Target, a putative ribosomal-protein-alanine acetyltransferase from Bacillales: MGMVQMSEQQVYVRFPEEADARDLSELYKRNREFFERFSPSNKDEYYTEEHQLQAIKKSKIDMTEDRKYEFVICSKEDDRIIGSAGLTFVARGPLQSCMIGYSLDQAYNGKGYMTEAVMQVVRYAFEELKFHRIVGEVSPRNPGSIRVLEKAGFHKEGISRSNLKINGVWEDHQVLAIINPSGDV

Starting binder: MNHEQMMDRINELLKEGAPRARFEALYQEAKERAKKVDGPEQMNTKKATYMLGRNVKALAAEEAAQ

Predicted structure:
Amino acid sequence: MGMVQMSEQQVYVRFPEEADARDLSELYKRNREFFERFSPSNKDEYYTEEHQLQAIKKSKIDMTEDRKYEFVICSKEDDRIIGSAGLTFVARGPLQSCMIGYSLDQAYNGKGYMTEAVMQVVRYAFEELKFHRIVGEVSPRNPGSIRVLEKAGFHKEGISRSNLKINGVWEDHQVLAIINPSGDV
Amino acid sequence: MNHEQMMDRINELLKEGAPRARFEALYQEAKERAKKVDGPEQMNTKKATYMLGRNVKALAAEEAAQ
């Protein structure tokens, strides 16, 4: 073998543990302004360690109830939590669908880490949870997030016009989806 | 009803095999709710509404294939 592997995983995803509450609180605090550019503002309580602990406890219950699946994104270099991701809005029956959302520490942008994390979450959704389809909704003003989803294999499916009011302004959202290849052929 | 309760209700209707009209009624309720909430709950209500719309469309397609 004479070729250097051109891509290697530099991040991994795992389920959150109660011990992560402080790191998640700090992650969200230091990125609050950045995340609010494309998402509605959370209440101040959201950023506390106590709130994050309760959210982790709830996430375990939600997972057992097939309501949603939360992940933390960790750097393989030092196991630091650098982001979070989730599979949400689970609809079974004829849809077998969910949505994906994610956030990455702005200090780690531009390195392909979110694409790697999204691909791992998608793999889990298709192989372990047996979803057929995953949907992402992204502000058109956030081309980096659109590019992440497209690199992970999502395709554009249209625009949700005037979808959400963010910072006083109604914004469209790009709808993207990915289809489980094992169930369609 | 908040977005989590809305999703629970969608999945209850799916489990009971409810007719499309029940999902259409919930879909209209969700659209009206999204006009009355703000912040993260508005975003989440819009996402639940999207899933409801997809479910109504899937049921209509099943009926047309009969």
């Amino acid at each position: 073998m004479g070729m250097v592997q051109m891509s290697e995983q530099q991040v991994y995803v795992r389920f959150p543990e109660e011990a992560d509450a402080r790191d998640l609180s700090e992650l969200y605090k230091r990125n609050r302004e950045f995340f609010e550019r494309f998402s509605p503002s959370n209440k101040d309580e959201y950023y506390t360690e106590e709130h994050q602990l309760q959210a982790i406890k709830k996430s375990k219950i939600d997972m057992t109830e097939d309501r949603k699946y939360e992940f933390v994104i960790c750097s393989k270099e030092d196991d630091r939590i650098i982001g979070s991701a989730g599979l949400t809005f689970v609809a079974r029956g004829p849809l077998q669908s969910c949505m994906i959302g994610y956030s990455l520490d702005q200090a780690y942008n531009g390195k392909g880490y979110m694409t790697e994390a999204v691909m791992q979450v998608v793999r889990y959704a298709f192989e372990e949870l047996k979803f057929h389809r995953i949907v992402g909704e992204v502000s058109p003003r956030n081309p980096g997030s659109i590019r992440v989803l497209e690199k992970a294999g999502f395709h554009k499916e249209g625009i949700s016009r005037s979808n959400l009011k963010i910072n006083g302004v109604w914004e469209d959202h790009q709808v993207l989806a990915i289809i489980n290849p094992s169930g369609d052929v | 009803m908040n977005h989590e309760q809305m999703m629970d209700r969608i999945n209850e209707l799916l489990k009971e095999g409810a007719p499309r009209a029940r999902f259409e009624a919930l879909y209209q309720e969700a659209k009206e709710r999204a006009k009355k909430v703000d912040g993260p709950e508005q975003m989440n209500t819009k996402k639940a509404t999207y899933m409801l719309g997809r479910n109504v469309k899937a049921l209509a397609a099943e009926e047309a294939a009969q």

The site centers on the target's stretch from F89 to M99, a largely hydrophobic loop running into a strand. Nearby lie target R133, E137, N163 and W170, along with a charged patch around K58 and R67. The binder meets this surface with its first and third helices. All structures and binding effects here are model predictions, so experiments could tell a different story.

## Design 1: Position 14

Q: What does L14→A do to the starting binder?

A: The mutant is predicted to bind more tightly. In helix 1, leucine rests against target G93 and P94, while alanine only grazes them. The contacts don't explain the gain, though the loop may prefer a smaller neighbor. This becomes the working design.

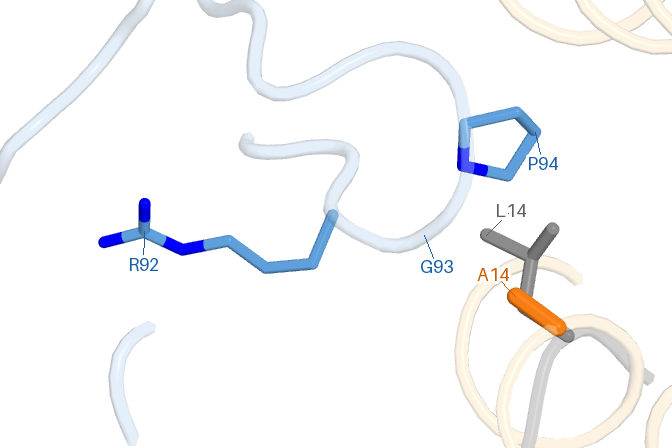
L14→A beside target R92, G93 and P94, with the old side chain gray, the new one orange and target residues blue. These views use one predicted model apiece and draw its polar contacts as dashes; some don't hold up in repeat predictions, and the text doesn't count them.

## Design 2: Positions 4, 48 and 51

Q: How do E4→W, A48→I and M51→V fare together?

A: Predicted binding is much weaker, and all three are dropped. W4 gives up a salt bridge to target K58, while I48 touches target F89 as alanine did. Flexible M51 lies across target F89, S97, C98 and M99, but the shorter valine hardly reaches this surface. Either loss could contribute.

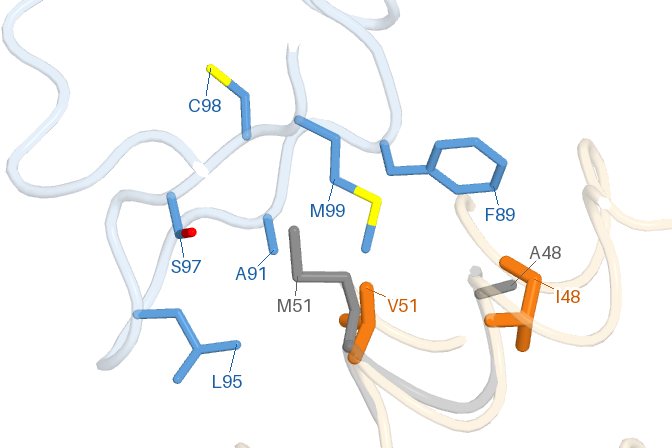
M51→V and A48→I near target F89, S97, C98 and M99.

## Design 3: Positions 40, 50 and 62

Q: What about P40→I, Y50→K and E62→Y?

A: This design is predicted to bind much more weakly and is set aside. In helix 3, Y50 covers target M99 and V135 and hydrogen-bonds to R133. Lysine trades that for a salt bridge to target E137 and hydrogen bonds to S160 and N163, perhaps a poor exchange for a well-seated ring. However, I40 also loses touch with target S41, so the cause is uncertain. Y62 finds no lasting partner.

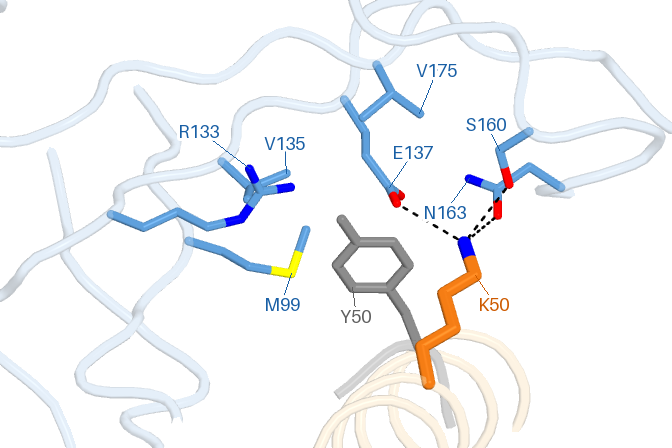
Y50→K among target M99, R133, V135, E137, S160 and N163.

## Design 4: Positions 14, 47 and 54

Q: What follows from A14→G, K47→R and R54→Q?

A: Predicted affinity falls sharply, so the working design stays. R47 keeps lysine's contacts with target F89 and M99 and adds a salt bridge to E137. But Q54 loses arginine's hydrogen bond to target S97 and its contact with R133. G14 no longer reaches the target loop, and glycine may also loosen helix 1.

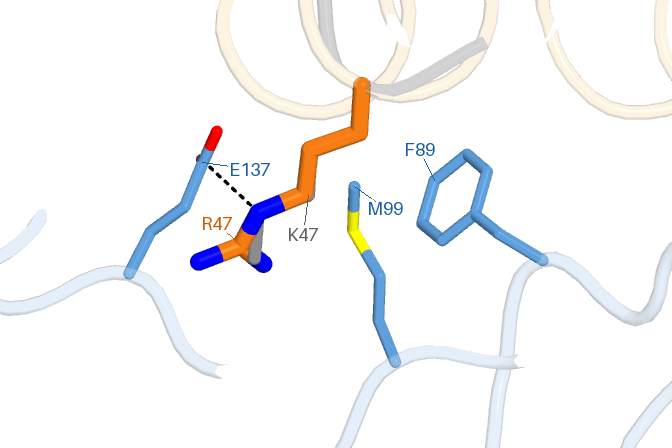
K47→R with target F89, M99 and E137.

## Design 5: Position 54

Q: What does R54→Y do alone?

A: It is predicted to bind more weakly and is not kept. Tyrosine still leans on target L95 and R133, and it removes the pairing of two positive charges. Yet the hydrogen bond to target S97 disappears, and binder M51 loses contact with target F89 and C98. The rigid ring may fit less well than arginine's flexible chain.

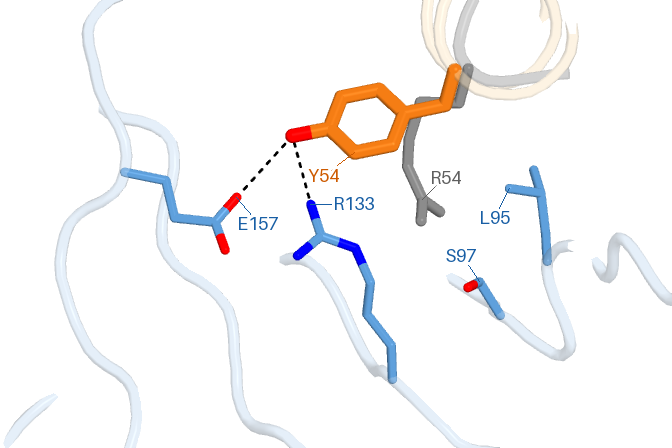
R54→Y near target L95, S97 and R133.

## Design 6: Position 4

Q: And E4→Y alone?

A: The model predicts weaker binding, so glutamate stays. E4 forms a salt bridge with target K58, whereas tyrosine only brushes K58 and K68. That charge pair seems worth more than escaping the nearby negative charge of target D62.

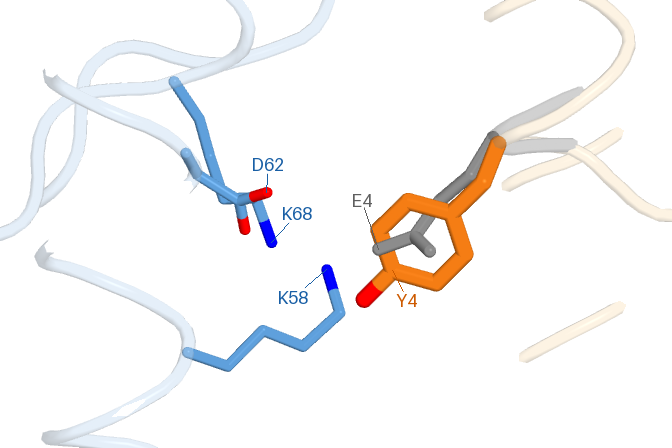
E4→Y near target K58, D62 and K68.

## Design 7: Position 55

Q: How does N55→T change things?

A: The binder is predicted to bind more tightly, and T55 joins the working design. Asparagine sits against target L95, while threonine sits against P94. Binder M51 also gains contact with target A91, and binder A58 with P94. A small side chain bearing a methyl group may help helix 3 settle against this hydrophobic loop.

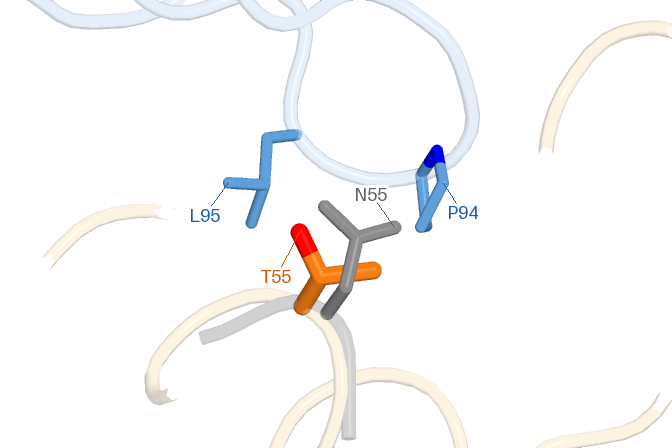
N55→T beside target P94 and L95.

## Design 8: Positions 11, 44 and 46

Q: What happens with N11→D, N44→F and K46→Q?

A: Binding is predicted to be far weaker, and none is kept. N11 hydrogen-bonds to the backbone of target V90 and R92. Aspartate lacks the amide's hydrogen-bond donor and loses both links, a plausible cause. F44 still touches target F89, and Q46 stays against target N163 and L164 but without lysine's backbone hydrogen bond.

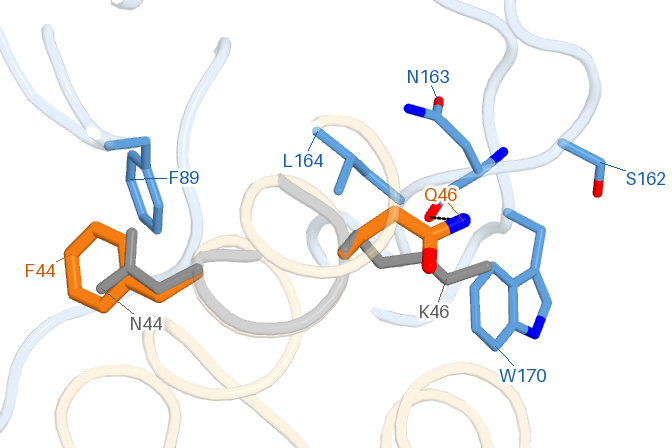
K46→Q and N44→F with target F89, N163 and L164.

## Design 9: Positions 35, 42 and 62

Q: Where do K35→E, Q42→L and E62→Q lead?

A: Predicted binding is about the same, and the working design stands. L42 keeps glutamine's contact with target W170 but loses its hydrogen bond to the K165 backbone, which may therefore be dispensable. Position 35, in helix 2, has no lasting target contact with either residue, and position 62 only skims target P94.

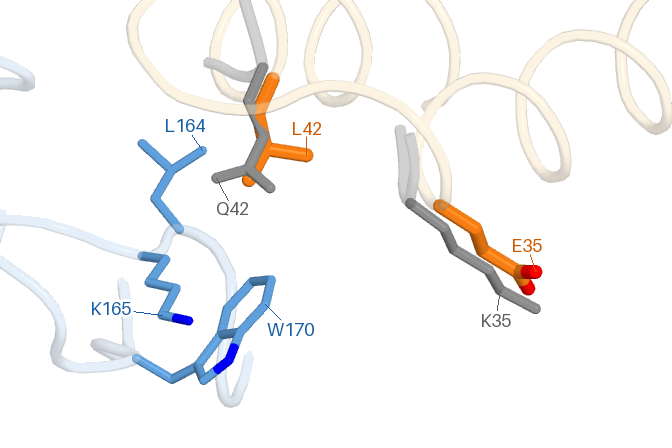
Q42→L and K35→E, with target L164, K165 and W170.

## Design 10: Positions 39, 47 and 48

Q: What comes of G39→E, K47→F and A48→D?

A: The design is predicted to bind much more weakly and is discarded. The model cannot place it reliably, so there are no new contacts to interpret. In the working design, K47 and A48 both lie against target F89, where aspartate's charge could be costly. A bulky ring at 47, or the loss of a flexible loop glycine at 39, could also interfere.

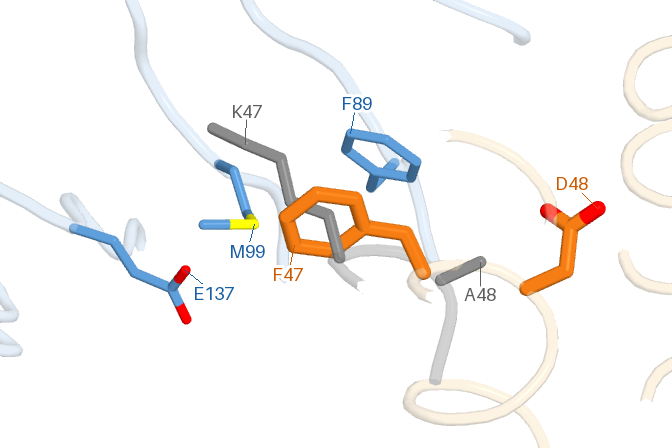
K47→F and A48→D with target F89, M99 and E137.

## Design 11: Position 46

Q: What does the charge reversal K46→D do?

A: It leaves predicted binding essentially unchanged, and lysine is retained. Both residues touch target N163 and L164 and hydrogen-bond to N163. Aspartate sits near the like-charged target E137, but binder Q42 gains contacts with target N163 and L164, which may compensate. Positive charge seems optional here.

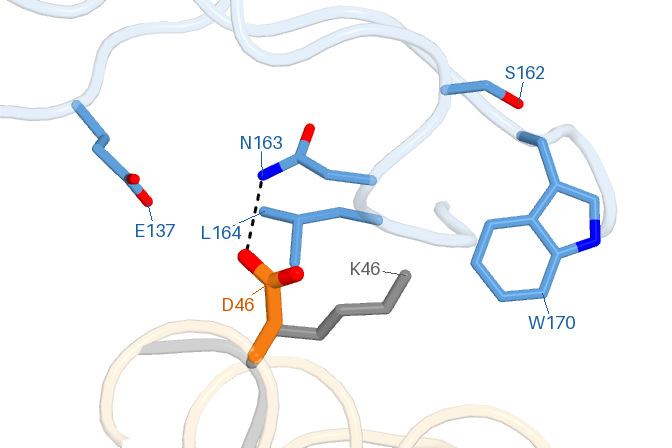
K46→D near target E137, N163 and L164.

## Design 12: Positions 10, 35 and 40

Q: How do I10→L, K35→E and P40→K perform?

A: Together they are predicted to bind more tightly, and all three enter the working design. L10 reaches target A91, where isoleucine had no lasting contact. The binder's proline touched target P40, S41 and N42, while K40 keeps the P40 contact and hydrogen-bonds to N42. E35 remains off the interface. Positions 10 and 40 are the likelier contributors, but neither is tested alone.

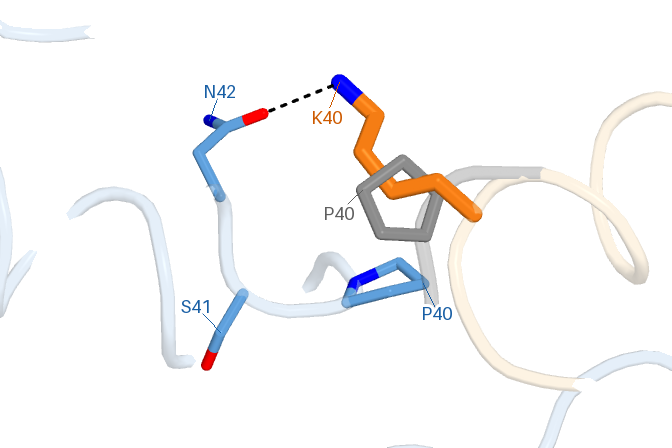
Binder P40→K beside target P40, S41 and N42.

## Design 13: Positions 11, 42 and 55

Q: What is the effect of N11→H, Q42→Y and T55→I?

A: Predicted binding weakens greatly, so none carries forward. Y42 keeps target W170, and adds contact with N163 and a hydrogen bond to the S162 backbone. However, H11 loses both hydrogen bonds to the target loop, and I55 holds target L95 but not P94. Those losses may outweigh tyrosine's gains.

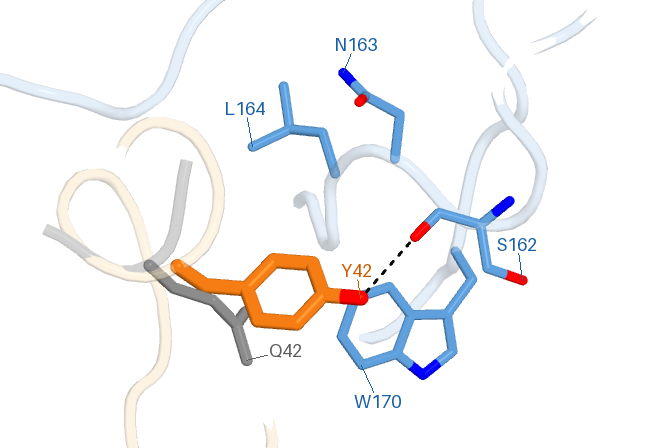
Q42→Y with target S162, N163 and W170.

## Design 14: Positions 11, 44 and 54

Q: How about N11→D, N44→Q and R54→W?

A: This combination is predicted to bind more weakly and is left behind. Q44 and W54 preserve contact with target F89 and L95, respectively. D11 again forfeits the backbone hydrogen bonds, and binder M7 and M51 slip off target A91 and F89. Both helices may be seated less snugly.

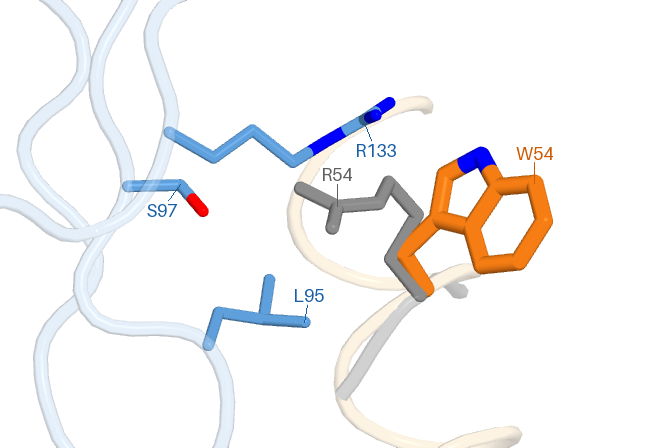
R54→W near target L95, S97 and R133.

## Design 15: Positions 4, 44 and 54

Q: What do E4→V, N44→H and R54→F bring?

A: They bring weaker predicted binding and are not adopted. V4 touches target R67 but gives up salt bridges to K58 and K68. H44 stays on target F89, and F54 leans on target L95 and R133. As with the other rings at 54, binder M51 loses target F89, hinting that they disturb the neighboring packing.

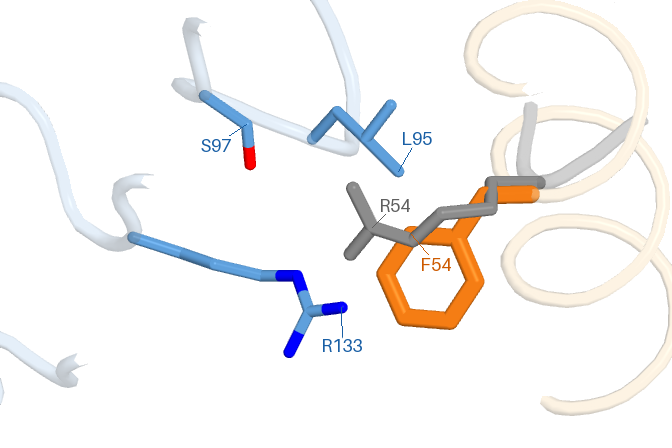
R54→F near target L95, S97 and R133.

## Design 16: Positions 42, 46 and 55

Q: What results from Q42→K, K46→V and T55→I?

A: The binder is predicted to bind far more weakly, so the working design is unchanged. K42 still touches target W170, but V46 loses hydrogen bonds to the backbone of target S162 and N163. I55 keeps target P94 and L95, yet binder A58 and L59 come away from P94. Isoleucine may crowd this spot, though its share of the loss is unknown.

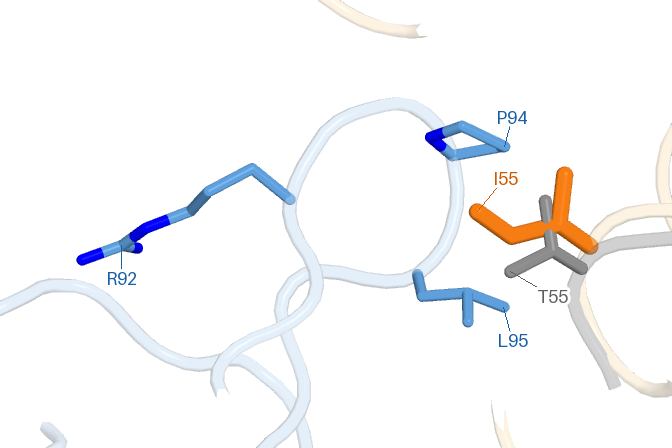
T55→I beside target R92, P94 and L95.

## What this target wants

The best design overall is design 12, which carries I10→L, L14→A, K35→E, P40→K and N55→T. It has a confidently modelled interface and is predicted to bind much more tightly than the starting binder.

Final binder: MNHEQMMDRLNELAKEGAPRARFEALYQEAKERAEKVDGKEQMNTKKATYMLGRTVKALAAEEAAQ

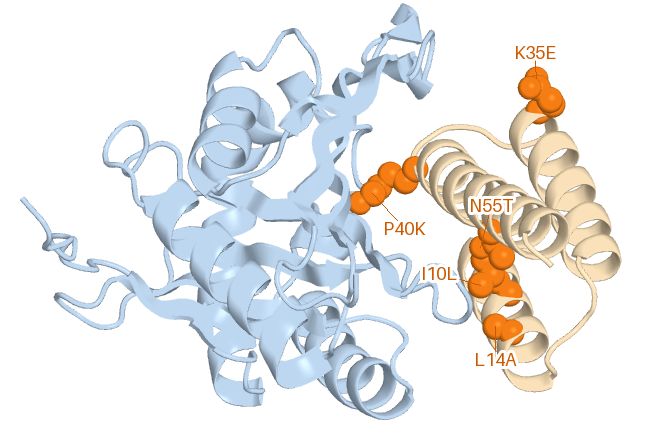
The final complex, with the target pale blue, the binder pale orange and side chains that differ from the start as orange spheres.

The predictions favor close nonpolar packing along the target's F89 to M99 stretch, supplied by binder M7, L10, K47, A48, Y50 and M51. Beside target P94, modest side chains do well: alanine at 14 and threonine at 55. Around this core, the predictions favor an acidic E4 facing target lysines, the N11 amide on the loop backbone, and a long, flexible R54 against target L95. Lysine at 40 belongs to a favorable combination, while positions 42 and 46 tolerate some change.

Single mutations argue against tyrosine at 4 or 54. Combinations also caution, less directly, against replacing N11 or Y50, shortening M51, putting charge at 48 or using isoleucine at 55. New salt bridges to target E137 do not rescue predicted binding when other contacts are lost.